# Tuning a nanobody against the HicA toxin

The surface this nanobody covered on HicA, the toxin of a toxin-antitoxin pair, combined nonpolar loops, a short stretch of strand and helices bearing lysines and arginines.

Target: MSVQKRKRELLRLAQAICPAATIEHSGHHLQITIRGPNGSRKVFCASTAGDHRDTKNIKRDILGAARATGLIAVNNNDRT

Starting nanobody: QVQLVETGGGLVQAGGSLRLSCAASGRTISNYNMAWFRQAPGTEREFVALIAATGGTFYADSVKGRFVISRDNDKNMAYLQMNSLKSEDTAIYYCGALDVYGLGDDDDDDVGWYWGQGTQVTVSS

Co-folded model of the target and the binder:
Amino acid sequence: MSVQKRKRELLRLAQAICPAATIEHSGHHLQITIRGPNGSRKVFCASTAGDHRDTKNIKRDILGAARATGLIAVNNNDRT
Amino acid sequence: QVQLVETGGGLVQAGGSLRLSCAASGRTISNYNMAWFRQAPGTEREFVALIAATGGTFYADSVKGRFVISRDNDKNMAYLQMNSLKSEDTAIYYCGALDVYGLGDDDDDDVGWYWGQGTQVTVSS
């Protein structure tokens, strides 16, 4: 799988959670920027793909970034 | 669950303006992020704009300064004001909504986004 194809696939994954997400290739890494009301967070991943478990871990990291930036809620009992 | 219906599309000359509306039903949108995407034939779907439930707006570079996203939670509506339209803006525009409390799972292609059917915008020169 080419780096360009992996970049598109990871961007699609990130944009499913954070439509404003962007991705850059830098060295041996891809850098996903997640944006929300409280700022942005970066998620780093290898420029070459592993298996689908790699994708699952990246999705978890994206969800964590989305929570940290305030784009989605931290899961708790209290809400408005 | 939330249902979304887009309106306001049509044919407009380059340099003109359109205002798209997204009417939500089934749920109030106060806890939803609202977004617009667009897709032209033979291209990938492109992010246009997002307005977070807690405020904050985000735009694709291609529309920044020309498009304005807004919401009216009392009317359960989101809007996209499109100004200085170009032929490159021709596409089907989709409204989307994501419950800020609705994510906790790391599977599925559409991680809780609901989408409308789309409205056609055609910009002629």

All structures and binding effects here were computed rather than measured, and may be mistaken. Numbering runs sequentially along each chain, not by an antibody scheme.

At the start, the binder's F37, F47, L50 and W113 gathered around target P19. Binder N33 hydrogen-bonded to the backbone of target L71, while CDR3 reached target K59, L63, I72 and A73. Each trial was compared with the baseline, meaning the best design so far.

## Trial 1: F58L+L103I

Mutant F58L+L103I preserved predicted binding, so the baseline stayed. In CDR2, leucine 58 kept the ring's contacts with target R35 and G36 but lost A20. In CDR3, isoleucine 103 held target L63 but lost I72. A new salt bridge from binder D107 to target K59 may have compensated.

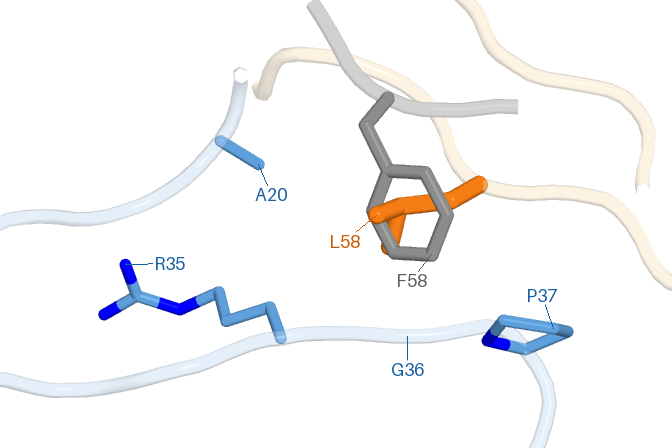
F58L, with the old side chain gray, the new one orange, and target A20, R35, G36 and P37 blue. Each close-up shows one of several predicted models, with close polar atoms joined by dashes; the text counts only contacts that most of the models share.

## Trial 2: Y101A

Introducing Y101A gave tighter predicted binding and a new baseline. The CDR3 tyrosine had rested on target A73, whereas alanine had no lasting contact. The binder shifted: T54 met target A73, F58 replaced A52 against target P37, and V100 traded its backbone bond with target A73 for packing on I72. Removing the ring perhaps allowed better seating.

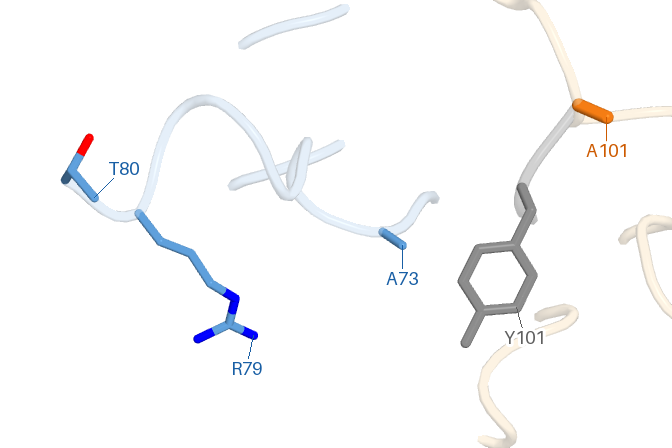
Y101A with target A73, R79 and T80.

## Trial 3: A52V+V111P

The complex bearing A52V+V111P was predicted to be about as tight as the baseline, which stood. Alanine 52 in CDR2 had grazed target G70 and L71; valine packed against P37 and L71. However, binder L50, T54 and F58 lost contacts, suggesting that packing was merely redistributed. Proline 111 in CDR3 gave up valine's faint contact with target A16 and I17.

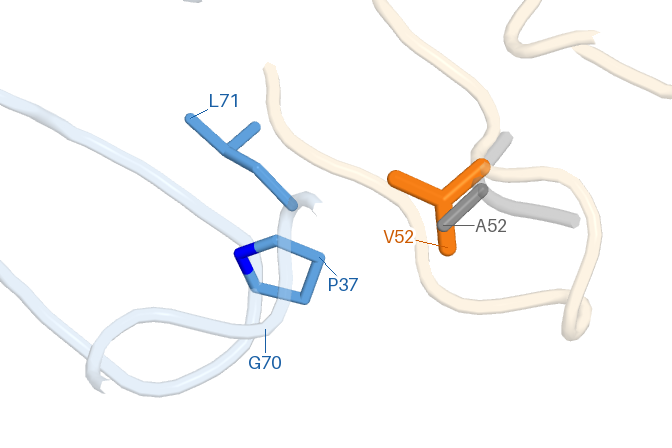
A52V with target P37, G70 and L71.

## Trial 4: L98Q+D108S

Mutant L98Q+D108S diminished predicted binding and was dropped. In CDR3, leucine 98 had leaned on target I17, while glutamine hydrogen-bonded to the backbone of A16 and I17. Position 108 lost its backbone bond to target K59, and binder F47 left target P19. The new polar bonds may not have repaid those losses.

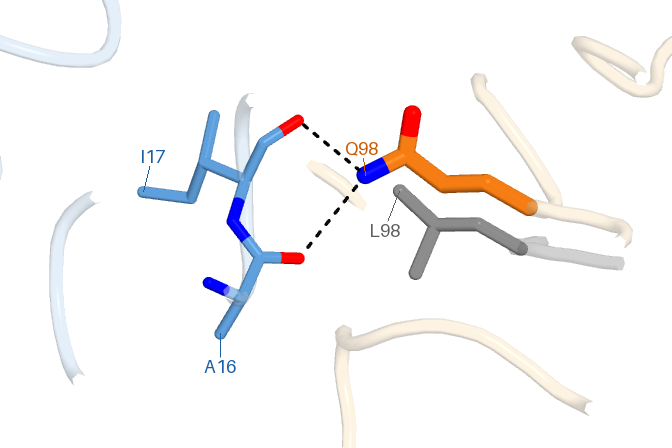
L98Q with target A16 and I17.

## Trial 5: F58L+L103F

With F58L+L103F, modelled binding held steady and the baseline remained. Leucine 58 retained target R35 and G36 but not A20 or P37. The larger phenylalanine 103 reached target I17 as well as L63, while binder W113 stopped packing against target A16. Nonpolar gains and losses plausibly cancelled.

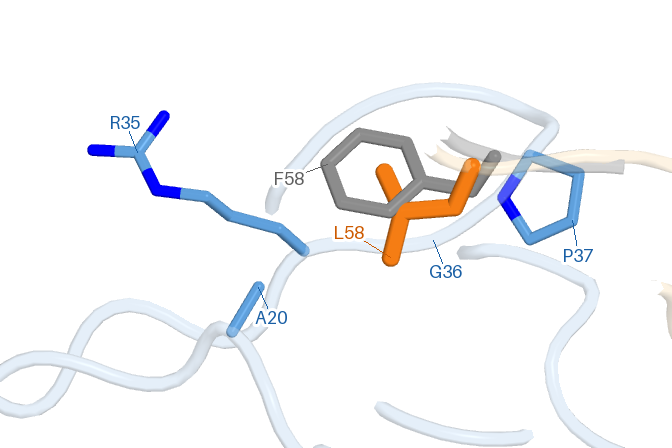
F58L with target A20, R35, G36 and P37.

## Trial 6: N33Y

The complex bearing N33Y was predicted to be far looser, and the swap was discarded. This CDR1 asparagine had bonded to the backbone of target L71; with tyrosine, the binder could not be placed reliably. A long aromatic side chain probably could not fit where the short amide did.

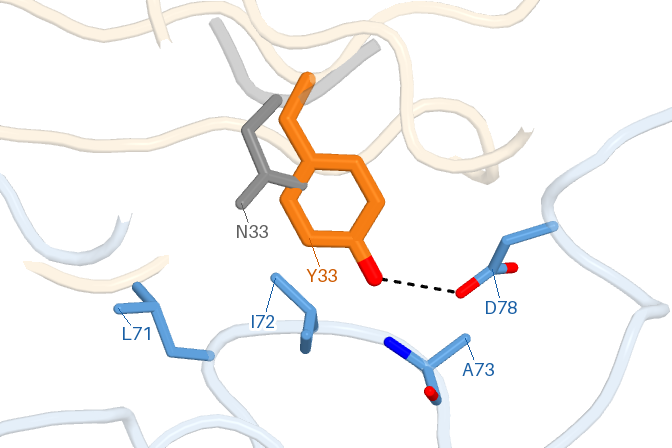
N33Y with target L71, I72, A73 and D78.

## Trial 7: F58H+D109G

Mutant F58H+D109G sharply diminished predicted binding and was not kept. Phenylalanine 58 had covered target A20, R35, G36 and P37, but histidine held only G36, and the binder moved. Position 109 in CDR3 had no stable contact either way. That casts suspicion on the more polar histidine, though it was not tested alone.

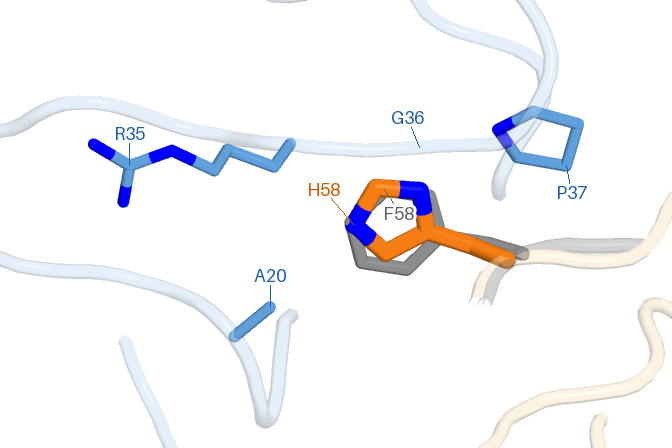
F58H with target A20, R35, G36 and P37.

## Trial 8: D106E+V111L

Introducing D106E+V111L into CDR3 left predicted binding steady and the baseline unchanged. The longer glutamate reached target K59 and R60, where aspartate had lacked a lasting partner. Leucine 111 exchanged valine's light touch for packing on target I17 and K59. Binder D107 gained a salt bridge to target K56, but binder L103 left target L63, possibly offsetting the gains.

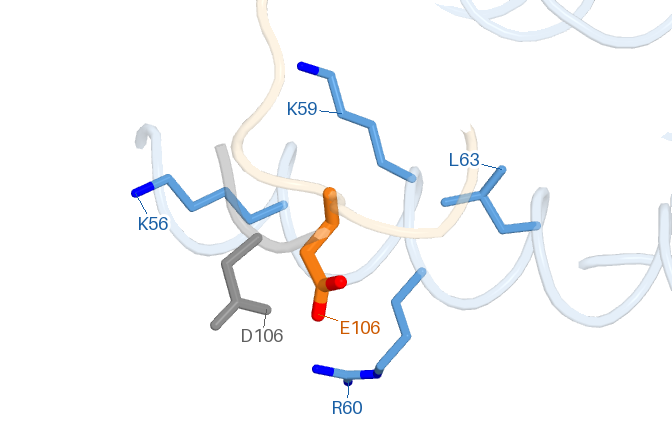
D106E with target K56, K59, R60 and L63, the old binder laid onto the new pose.

## Trial 9: L98F+V111I

The complex bearing L98F+V111I was computed to be looser, so neither swap stayed. Phenylalanine 98 added target A16 to leucine's contact with I17, and isoleucine 111 settled against A16, which valine had only brushed. These contacts do not explain the decline.

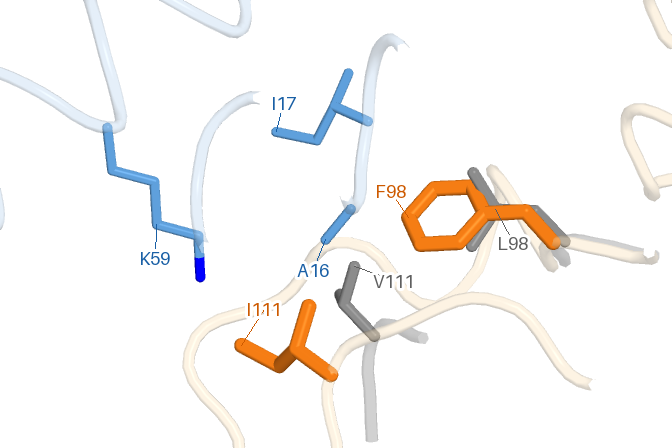
L98F+V111I with target A16, I17 and K59.

## Trial 10: G104S+V111P

Mutant G104S+V111P enhanced predicted binding, and both swaps joined Y101A in the baseline. Glycine 104 had skimmed target L63; serine made a backbone hydrogen bond to target K59. Proline 111 again lost valine's faint contacts. Elsewhere in CDR3, D105 met target R60, while D107 gained a backbone bond and D110 a salt bridge to target K59. Both swaps restrict backbone freedom and may have shaped the loop, but neither can be credited alone.

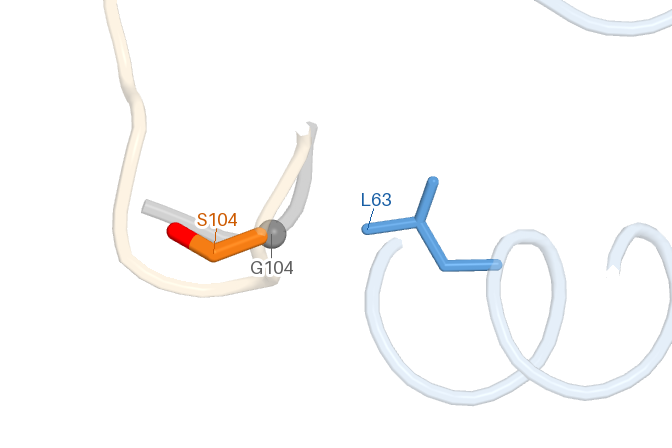
G104S with target L63.

## Trial 11: D107W

With D107W, expected binding stayed level, and the swap was not adopted. Tryptophan kept this CDR3 position's backbone bond to target K59, also bonded to that lysine's backbone, and spread across target L13, A16, I17, K59, I62 and L63. Binder S104 and D110 lost their links to target K59, so the ring apparently gained packing at the expense of polar contacts.

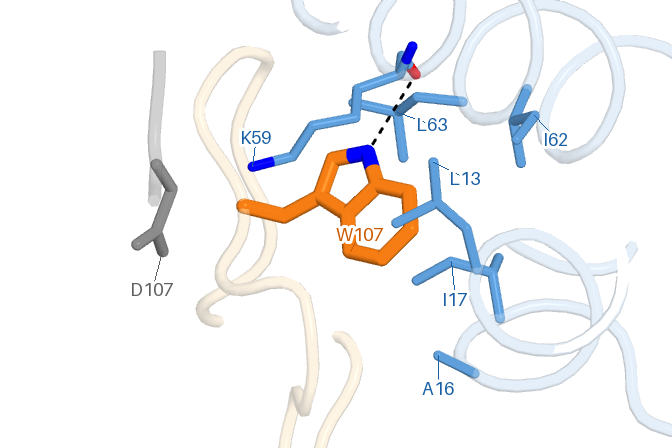
D107W with target L13, A16, I17, K59, I62 and L63.

## Trial 12: F58R

The complex bearing F58R was predicted to be much looser, so phenylalanine stayed. Arginine still lay against target R35 and G36 and hydrogen-bonded to the G36 backbone, but lost A20 and P37. It also brought a positive charge close to target R35. Repulsion and reduced nonpolar coverage probably outweighed the added bond.

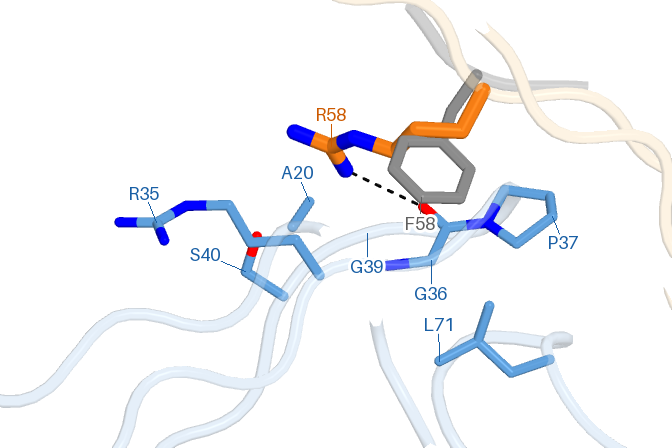
F58R with target A20, R35, G36, P37, G39, S40 and L71.

## Trial 13: L50F+F58E

Mutant L50F+F58E greatly diminished predicted binding and was set aside. In CDR2, L50 had touched target P19 and L71, and F58 the patch around target G36. The variant had no dependable pose. Crowding at 50 or charge at 58 could have been responsible.

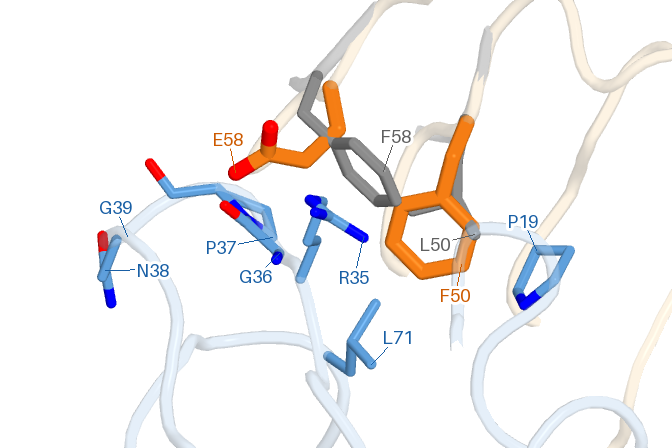
L50F+F58E laid onto the earlier design's pose, with target residues including P19, R35, G36, P37 and L71.

## Trial 14: A52H

Introducing A52H gave far looser modelled binding, and alanine was retained. Histidine packed against target P37 and L71 and bonded to the backbone of G70 and L71, residues alanine had only grazed. The binder shifted, losing the contacts of T54, V100 and S104 with target A73, I72 and K59, respectively. Binder V100 regained its backbone bond to target A73 and binder D105 paired with target R67, but accommodating the ring seemingly cost more.

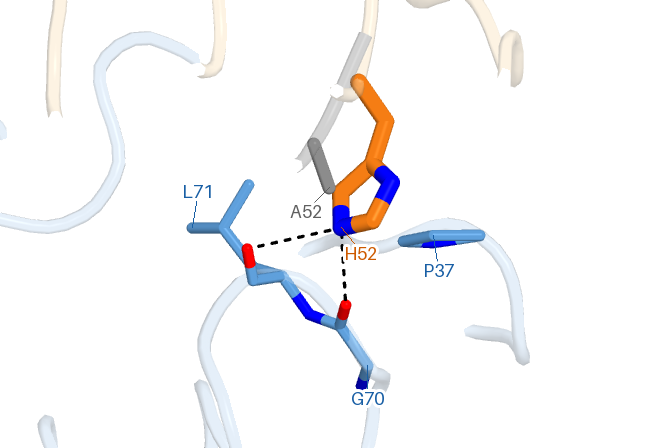
A52H with target P37, G70 and L71.

## Trial 15: T54D+D99N

The complex bearing T54D+D99N was expected to be far looser, leaving the baseline in place. T54 in CDR2 had rested on target A73, while D99 in CDR3 had no persistent target contact. No reliable pose emerged. A charge beside the target's alanine may have been costly, or D99 may have supported its own loop.

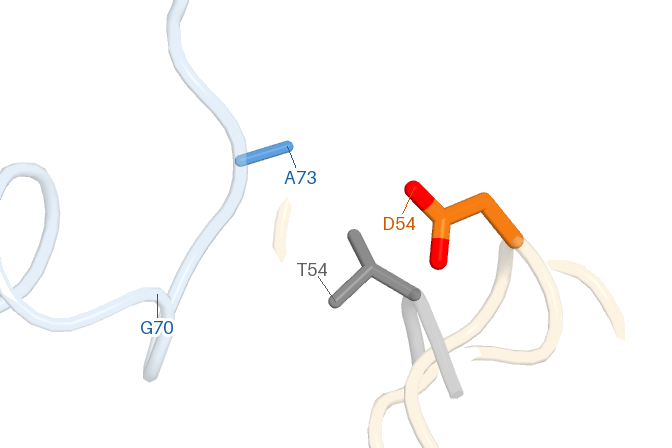
T54D with target G70 and A73.

## Trial 16: D109G+D110V

Mutant D109G+D110V enhanced predicted binding and became the baseline. Position 109, previously unengaged, made a backbone hydrogen bond to target K59. Valine 110 exchanged aspartate's salt bridge with that lysine for packing on target L13. Binder D107 switched from a backbone bond to a salt bridge with target K59, binder D106 paired with target K56, and binder D108 met target T55. Thinning this acidic stretch of CDR3 perhaps let its remaining aspartates find better partners.

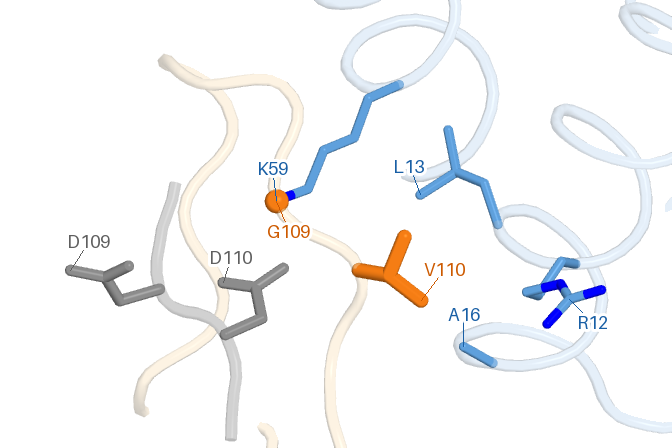
D109G+D110V with target R12, L13, A16 and K59, the old binder laid onto the new pose.

## The resulting design and what HicA wants

The best design carried Y101A+G104S+D109G+D110V+V111P, all in CDR3, and was predicted to bind far better than the start.

Final nanobody: QVQLVETGGGLVQAGGSLRLSCAASGRTISNYNMAWFRQAPGTEREFVALIAATGGTFYADSVKGRFVISRDNDKNMAYLQMNSLKSEDTAIYYCGALDVAGLSDDDDGVPGWYWGQGTQVTVSS

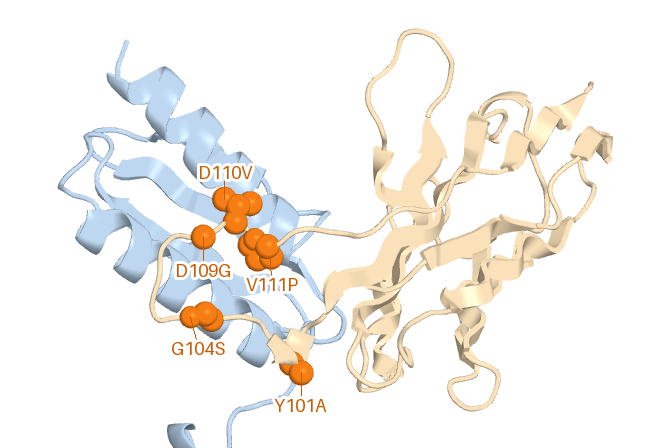
The whole final complex, with the target pale blue, the binder pale orange and side chains that differ from the start as orange spheres.

The predictions favored a nonpolar core, with binder F37, F47, L50 and W113 around target P19, although only L50 among these was varied. Binder position 58 suited a hydrophobic side chain: phenylalanine served and leucine was tolerated, whereas designs with histidine, arginine or glutamate fared far worse. Near the target loop from G70 to A73, they favored compact binder residues, namely N33, A52, T54 and A101. Rings at 33 and 52 were strongly disfavored, and both designs replacing binder L98 lost ground, though each carried another swap.

Along the target's helices, the favored CDR3 offered acidic D106 and D107 to target K56 and K59, backbone bonds from small S104 and G109 to target K59, and nonpolar L103, V110 and P111 to target L63, L13, A16 and I17. Extra bulk or hydrogen bonds brought no predicted benefit on their own when they displaced the contacts around them.